# Reading a minibinder interface with small, acid-soluble spore protein N

Target, small, acid-soluble spore protein N from Bacillaceae: MPYNKNKQQAFQAAQQAYVQLEEAFQQLDEESPDYGHQSKEAHEELNEAEQIIQKAYIVASEHQKRQLDSYSQELAQRKSDLI

Starting minibinder, 94 residues: SFKERQRKEAVGVIRRRLKGMNMSEEEKEAIVRYGEKADYDQILVYLLNFARKNGPEQREKAKELFKYLIPLVEDEDDREFKKENFKEVFGESV

Co-folded model of the target and the binder:
Amino acid sequence: MPYNKNKQQAFQAAQQAYVQLEEAFQQLDEESPDYGHQSKEAHEELNEAEQIIQKAYIVASEHQKRQLDSYSQELAQRKSDLI
Amino acid sequence: SFKERQRKEAVGVIRRRLKGMNMSEEEKEAIVRYGEKADYDQILVYLLNFARKNGPEQREKAKELFKYLIPLVEDEDDREFKKENFKEVFGESV
Repeated sequence: MPYNKNKQQAFQAAQQAYVQLEEAFQQLDEESPDYGHQSKEAHEELNEAEQIIQKAYIVASEHQKRQLDSYSQELAQRKSDLI
Repeated sequence: SFKERQRKEAVGVIRRRLKGMNMSEEEKEAIVRYGEKADYDQILVYLLNFARKNGPEQREKAKELFKYLIPLVEDEDDREFKKENFKEVFGESV
């Protein structure tokens, strides 16, 4: 095998979790009757993404760590905004 | 610089290829933002998700953009893993 699949699978899981988080935040609408559900979903996606990113970081290459750091910074900002 | 020119060309290709794809304008904008950062491997994740959710015609559009982007992924391990994902999703080698 030319690469470590465990490392790559963990990194891609983090990328997928980040995509799901972006989708959850795009759906947030404070004026929607569904805001409570949307906000709860965004919290759950944020918590899940944090765990997945932390796990991926343990095995990540230096290049991957730079991308994961970018995700972590965005997560921290979104966490602050979400209350 | 050569990398900046390559990135601008890639963004142009991405914008053109996205026009025919069945996805929201918000998702297209996210993909373009990744192209502007040269984060091509993140775009491949969006294309894998798109291909899994769409029929043959739309899957072909995702396949063509995927083929264009994969050589632009600088990290060899990331690139090879995405080639494996391509084979799993599209049933052929890049």

The site is mostly helical and rich in glutamine. Target Q12, Q15 and Q16 lie at its center, near a more hydrophobic patch of Y18, V19 and Y71, with charged residues such as K7 and E22 farther out. The binder meets it mainly through helices 3 and 5.

All structures and binding effects here are computed, not measured, and may be mistaken. Each variant is compared with the reference, the best design so far, which is initially the starting sequence.

## The central glutamines and their neighbors

What does K82L do in binder helix 5? It ranks far worse. K82 hydrogen-bonds to target Q12 and Q15, whereas the leucine variant has no reliable pose. Leucine's side chain cannot bond to those amides, a plausible cause of the loss.

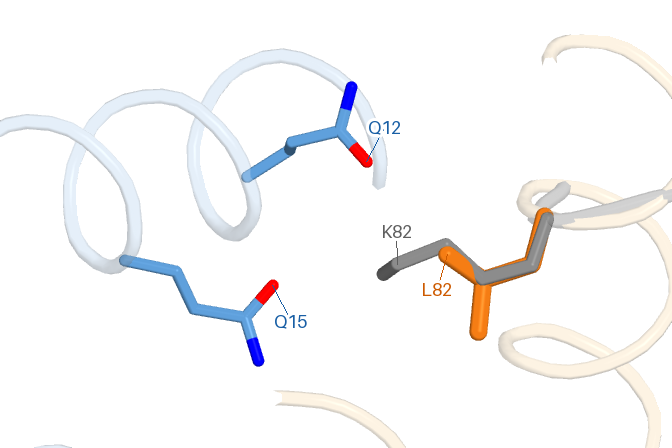
K82L laid onto the reference pose near target Q12 and Q15, with the old side chain gray, the new one orange and target residues blue. Throughout, dashed lines are the polar contacts of just the one model drawn; the text counts only contacts that most of the models share.

How does the polar replacement K82Q fare? It is predicted to bind far worse, and its placement is uncertain. Glutamine can donate hydrogen bonds, so polarity alone seems insufficient. Lysine's reach or charge may also matter.

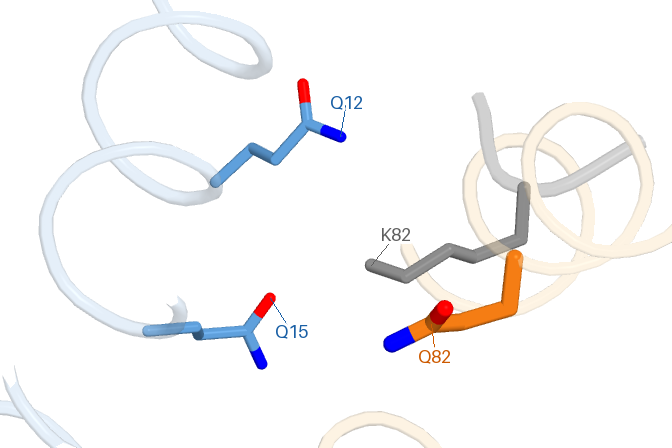
K82Q with target Q12 and Q15.

What follows from V45S in helix 3? The result is a large predicted loss. V45 rests against target Q15 and Q16, but with serine the model cannot settle on a pose. Even glutamines offer carbon surface, which the smaller, polar serine probably covers poorly.

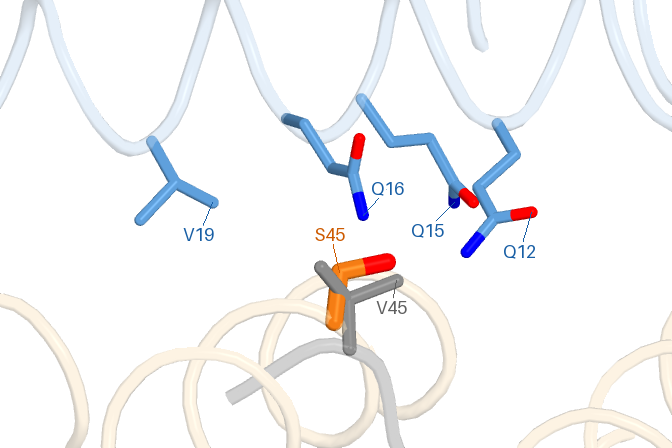
V45S with target Q12, Q15, Q16 and V19.

Does Y46R, next along the helix, change the ranking? It ranks about the same, so tyrosine stays. Arginine keeps the contact with target V19 and adds a salt bridge to E22. Binder D41 and Q42 each lose an interaction with target Q15, perhaps offsetting that bridge.

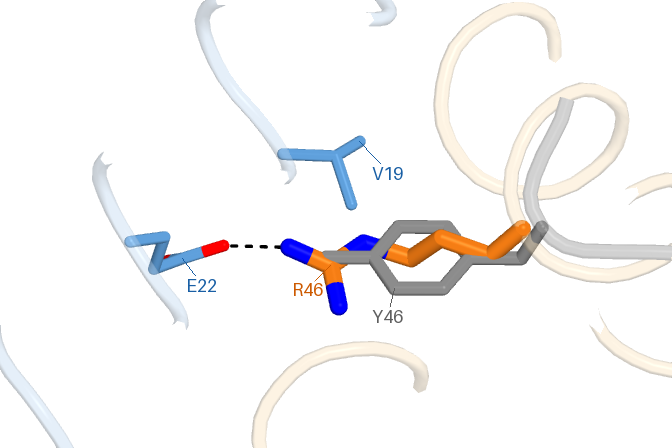
Y46R beside target V19 and E22.

What is the effect of Q42D, also in helix 3? It is expected to hurt. Q42 lies against target Q15 and hydrogen-bonds to its backbone, its side chain and target Y71. The aspartate variant gives no dependable pose, suggesting that a short, charged side chain suits this spot poorly.

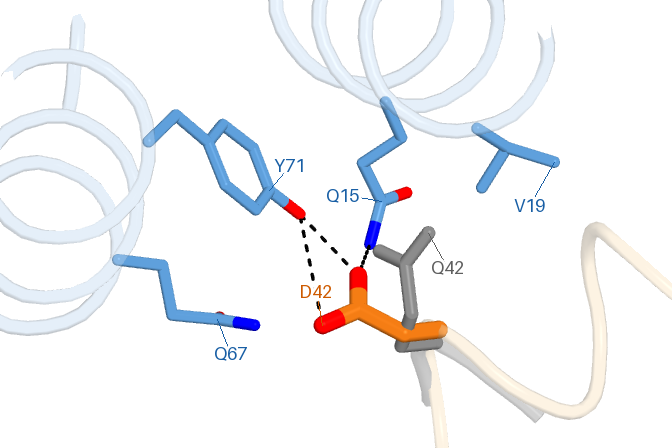
Q42D with target Q15, V19, Q67 and Y71.

Back in helix 5, how does K82I compare? By the model, it is far less likely to bind, and no convincing pose emerges. Like leucine, isoleucine has nothing with which to replace lysine's bonds to target Q12 and Q15.

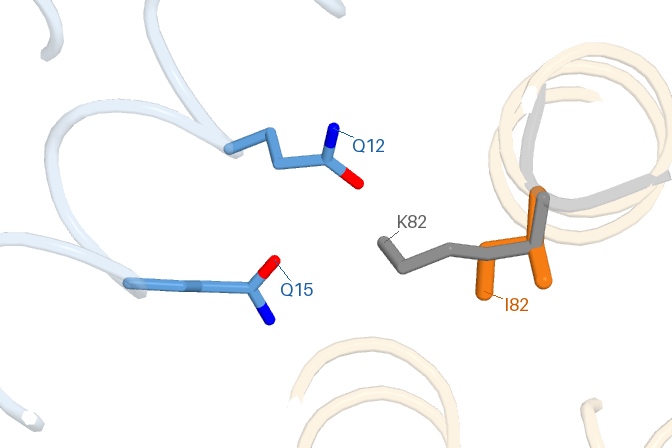
K82I laid onto the reference pose beside target Q12 and Q15.

## Along helices 3 and 5

What does K53R do farther along helix 3? It ranks better and becomes the reference. Neither lysine nor arginine touches the target consistently in this comparison, so the contacts leave the gain unexplained.

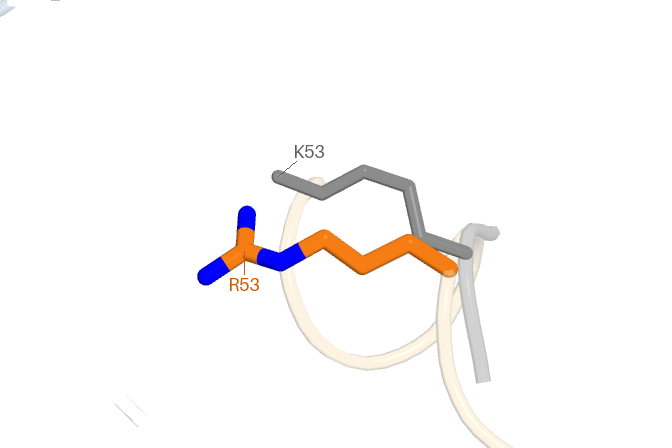
K53R, with no target residue close enough to draw.

And the same exchange in helix 5, K82R? Predicted binding is about unchanged, and lysine stays. Arginine preserves the bonds to target Q12 and Q15, although binder N85 loses its bond to Q12. This supports the inference that position 82 needs a long, positively charged donor.

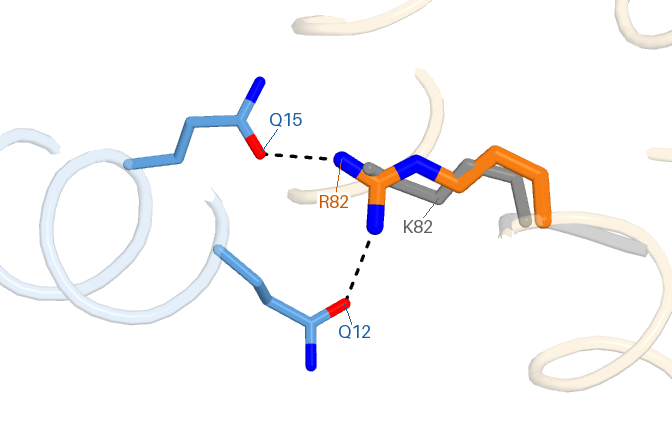
K82R with target Q12 and Q15.

How does a charge reversal in helix 5, E88K, fare? It is predicted to bind worse. Neither side chain has a lasting target contact, but nearby binder E84 loses its salt bridge to target K5. The added positive charge may make this region less welcoming to that lysine.

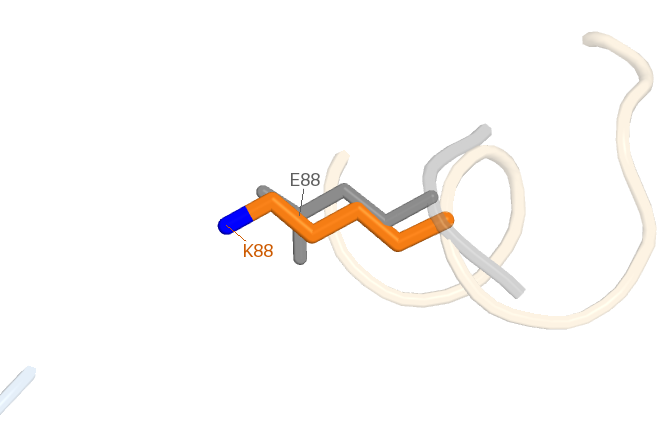
E88K, with no target residue within drawing range.

What comes of D41S in helix 3? It brings a large predicted gain and joins K53R in the reference. Serine hydrogen-bonds to target Q15 just as aspartate does, so the contact changes lie elsewhere. Binder R33 gains a salt bridge to target E22, binder D39 settles against target Q67 and Y71, and binder E27 no longer sits near the like charge of target E23. Hydrogen bonds from binder Y34 to target E22 and binder Q42 to target Y71 disappear. A small, neutral residue may let the surrounding surface seat more favorably.

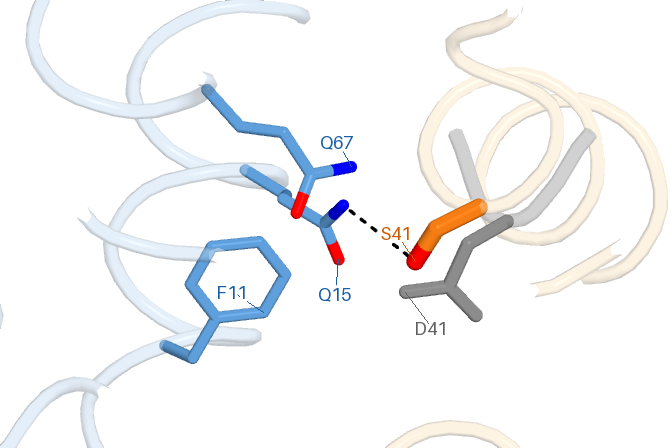
D41S with target F11, Q15 and Q67.

## Helix 2 and the loop before helix 5

Does shortening an acid in helix 2 with E26D matter? The ranking hardly moves, and the reference stands. Both side chains lean on target Q26, suggesting that either length serves. Meanwhile, binder Y34 trades its packing against target Y18 for a hydrogen bond to E22.

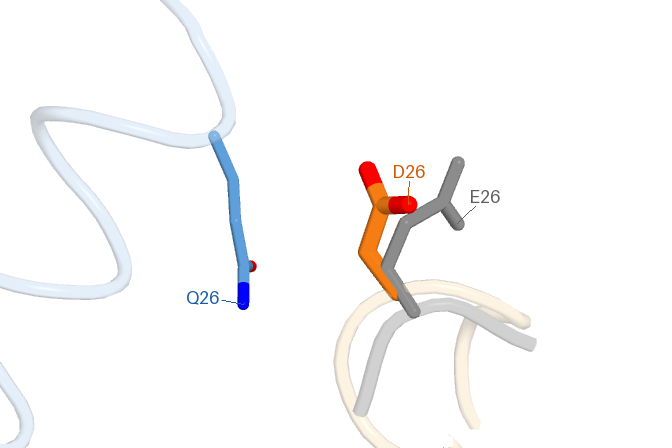
E26D beside target Q26.

What about R33K in the same helix? It is predicted to bind about as well, and is not kept. Lysine retains the salt bridge to target E22 and adds one to target E74, while remaining near the positive target R78. An extra bridge need not improve a design.

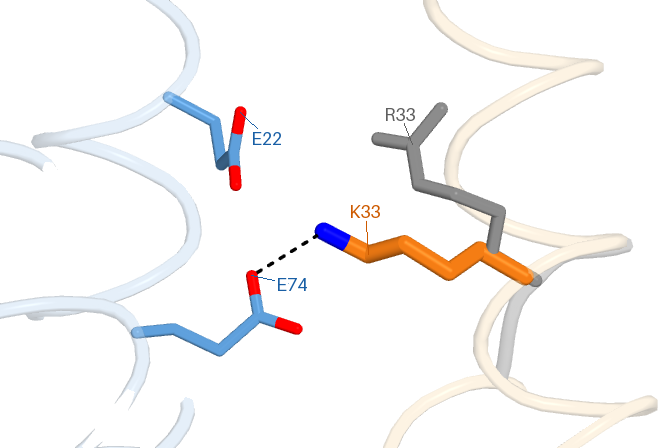
R33K with target E22 and E74.

How does the loop respond to D75N? The variant ranks worse. D75 forms a salt bridge with target K7, hydrogen-bonds to S61 and touches Q64. Asparagine keeps the S61 bond, but loses the bridge and rests against target H63 instead. The missing charge is a plausible cause, though binder D39, V45 and E74 also lose packing contacts.

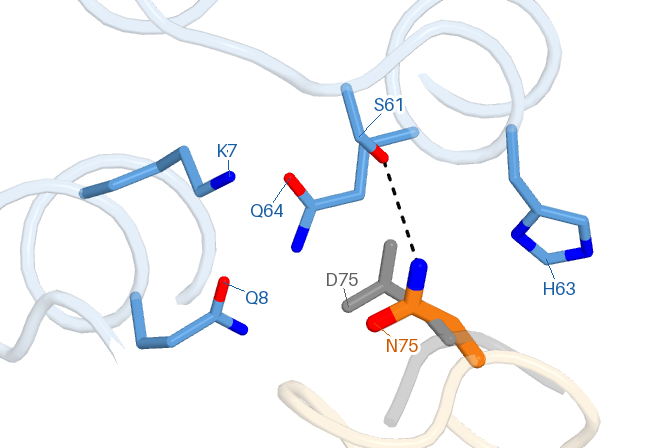
D75N with target K7, Q8, S61, H63 and Q64.

## Around target Q15, Y71 and H63

What does Q42D do now that S41 and R53 are present? It is predicted to bind far worse. Aspartate hydrogen-bonds to target Q15, Q67 and Y71 and touches the Y71 ring, but gives up glutamine's packing and backbone bond at Q15. Binder R33 also loses its bridge to target E22, and binder E26 its contact with target Q26. Placing a charge beside the hydrophobic patch may cost more than the new bonds return.

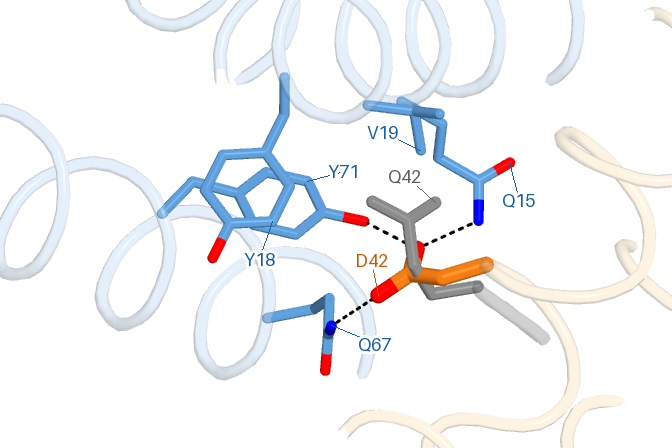
Q42D with target Q15, Y18, V19, Q67 and Y71.

How does an aromatic ring, Q42F, fare there? It ranks about level, so the reference stands. Phenylalanine spreads across target Q15, Y18, V19 and Y71, and binder Y34 gains a bond to Y18. Losing the Q15 backbone bond and the bond from binder Y46 to target E22 may cancel those additions.

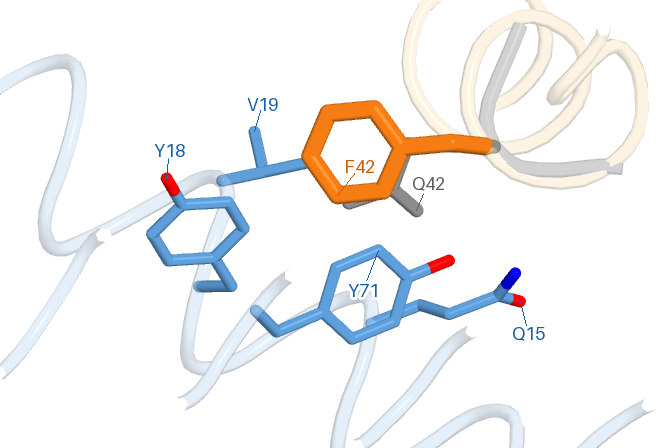
Q42F among target Q15, Y18, V19 and Y71.

In the binder's loop, what follows from E74N? There is no clear predicted gain or loss, and glutamate stays. Either residue lies against target H63, so the charge seems dispensable. Binder D39 loses packing against target Y71, and binder V45 against target Q12, without evident cost.

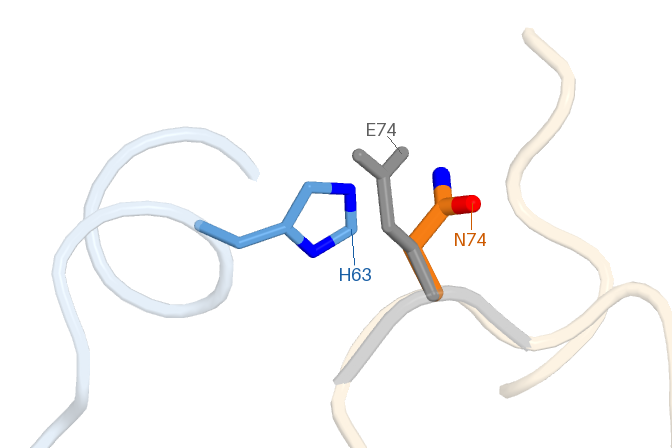
E74N beside target H63.

What does Q42L do in helix 3? It is expected to help, and is carried into the reference. Leucine exchanges the Q15 backbone bond for packing across target Q15, Y18, V19 and Y71, while binder S41 gains a bond to target Q67. As with phenylalanine, binder Y46 loses its bond to target E22, and binder E27 again approaches target E23. Since leucine and phenylalanine touch the same residues, leucine's advantage may lie in its size and shape.

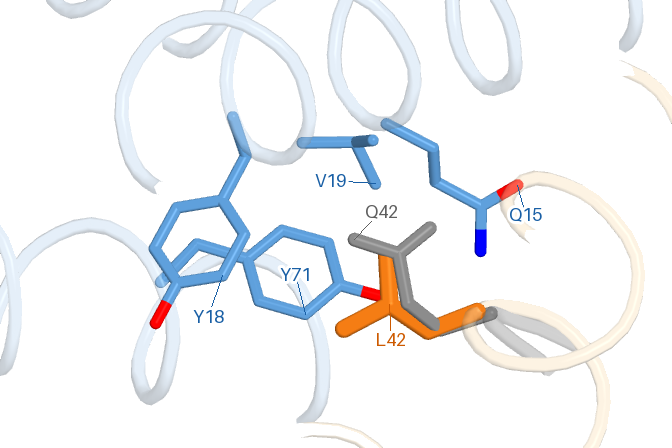
Q42L among target Q15, Y18, V19 and Y71.

What happens when K82G removes a side chain from helix 5? The variant ranks worse. Lysine's bonds to target Q12 and Q15 and its packing against Q12 vanish, as does the bridge from binder K37 to target E74. New bonds from binder Y34 and D78 apparently do not compensate. The loss is milder than with leucine, glutamine or isoleucine, but the reference differs, so glycine is not necessarily the better substitute.

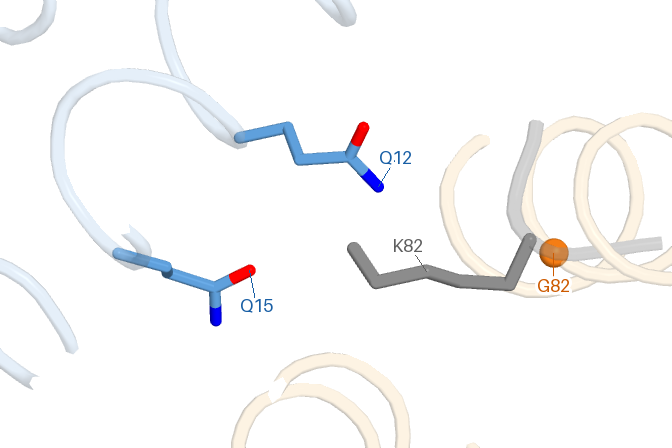
K82G with target Q12 and Q15.

## The interface as a whole

The best design overall carries D41S+Q42L+K53R. It ranks far better than the start, and its interface is predicted with confidence.

Its sequence: SFKERQRKEAVGVIRRRLKGMNMSEEEKEAIVRYGEKADYSLILVYLLNFARRNGPEQREKAKELFKYLIPLVEDEDDREFKKENFKEVFGESV

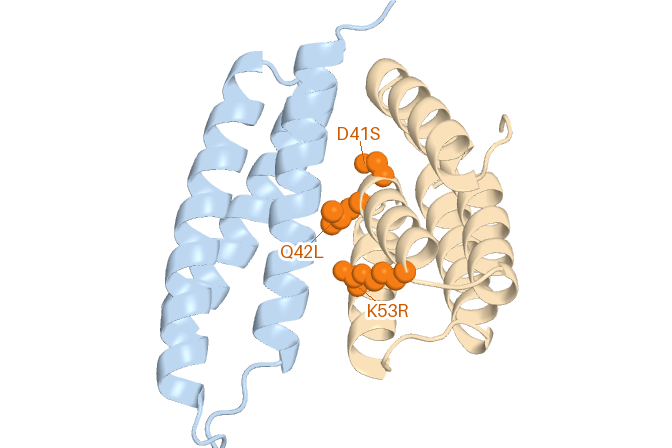
The whole final complex, with the target pale blue, the binder pale orange and the side chains that differ from the start as orange spheres.

At the central glutamines, the predictions favor a long, positive donor at binder position 82, either lysine or arginine, along with valine's nonpolar surface at 45 and a small, neutral serine at 41. At 42 they favor leucine, which reaches from target Q15 onto Y18, V19 and Y71.

Toward the edges, they favor keeping the acids at binder 75 and 88 and placing arginine at 53. In the final model R53 forms a salt bridge with target E23, although no steady bridge is seen when it is introduced. Binder positions 26, 33, 46 and 74 each tolerate the one alternative tried.

The choices predicted to hurt, and so to avoid, are leucine, isoleucine, glutamine or glycine at 82, serine at 45, aspartate at 41 or 42, asparagine at 75 and lysine at 88.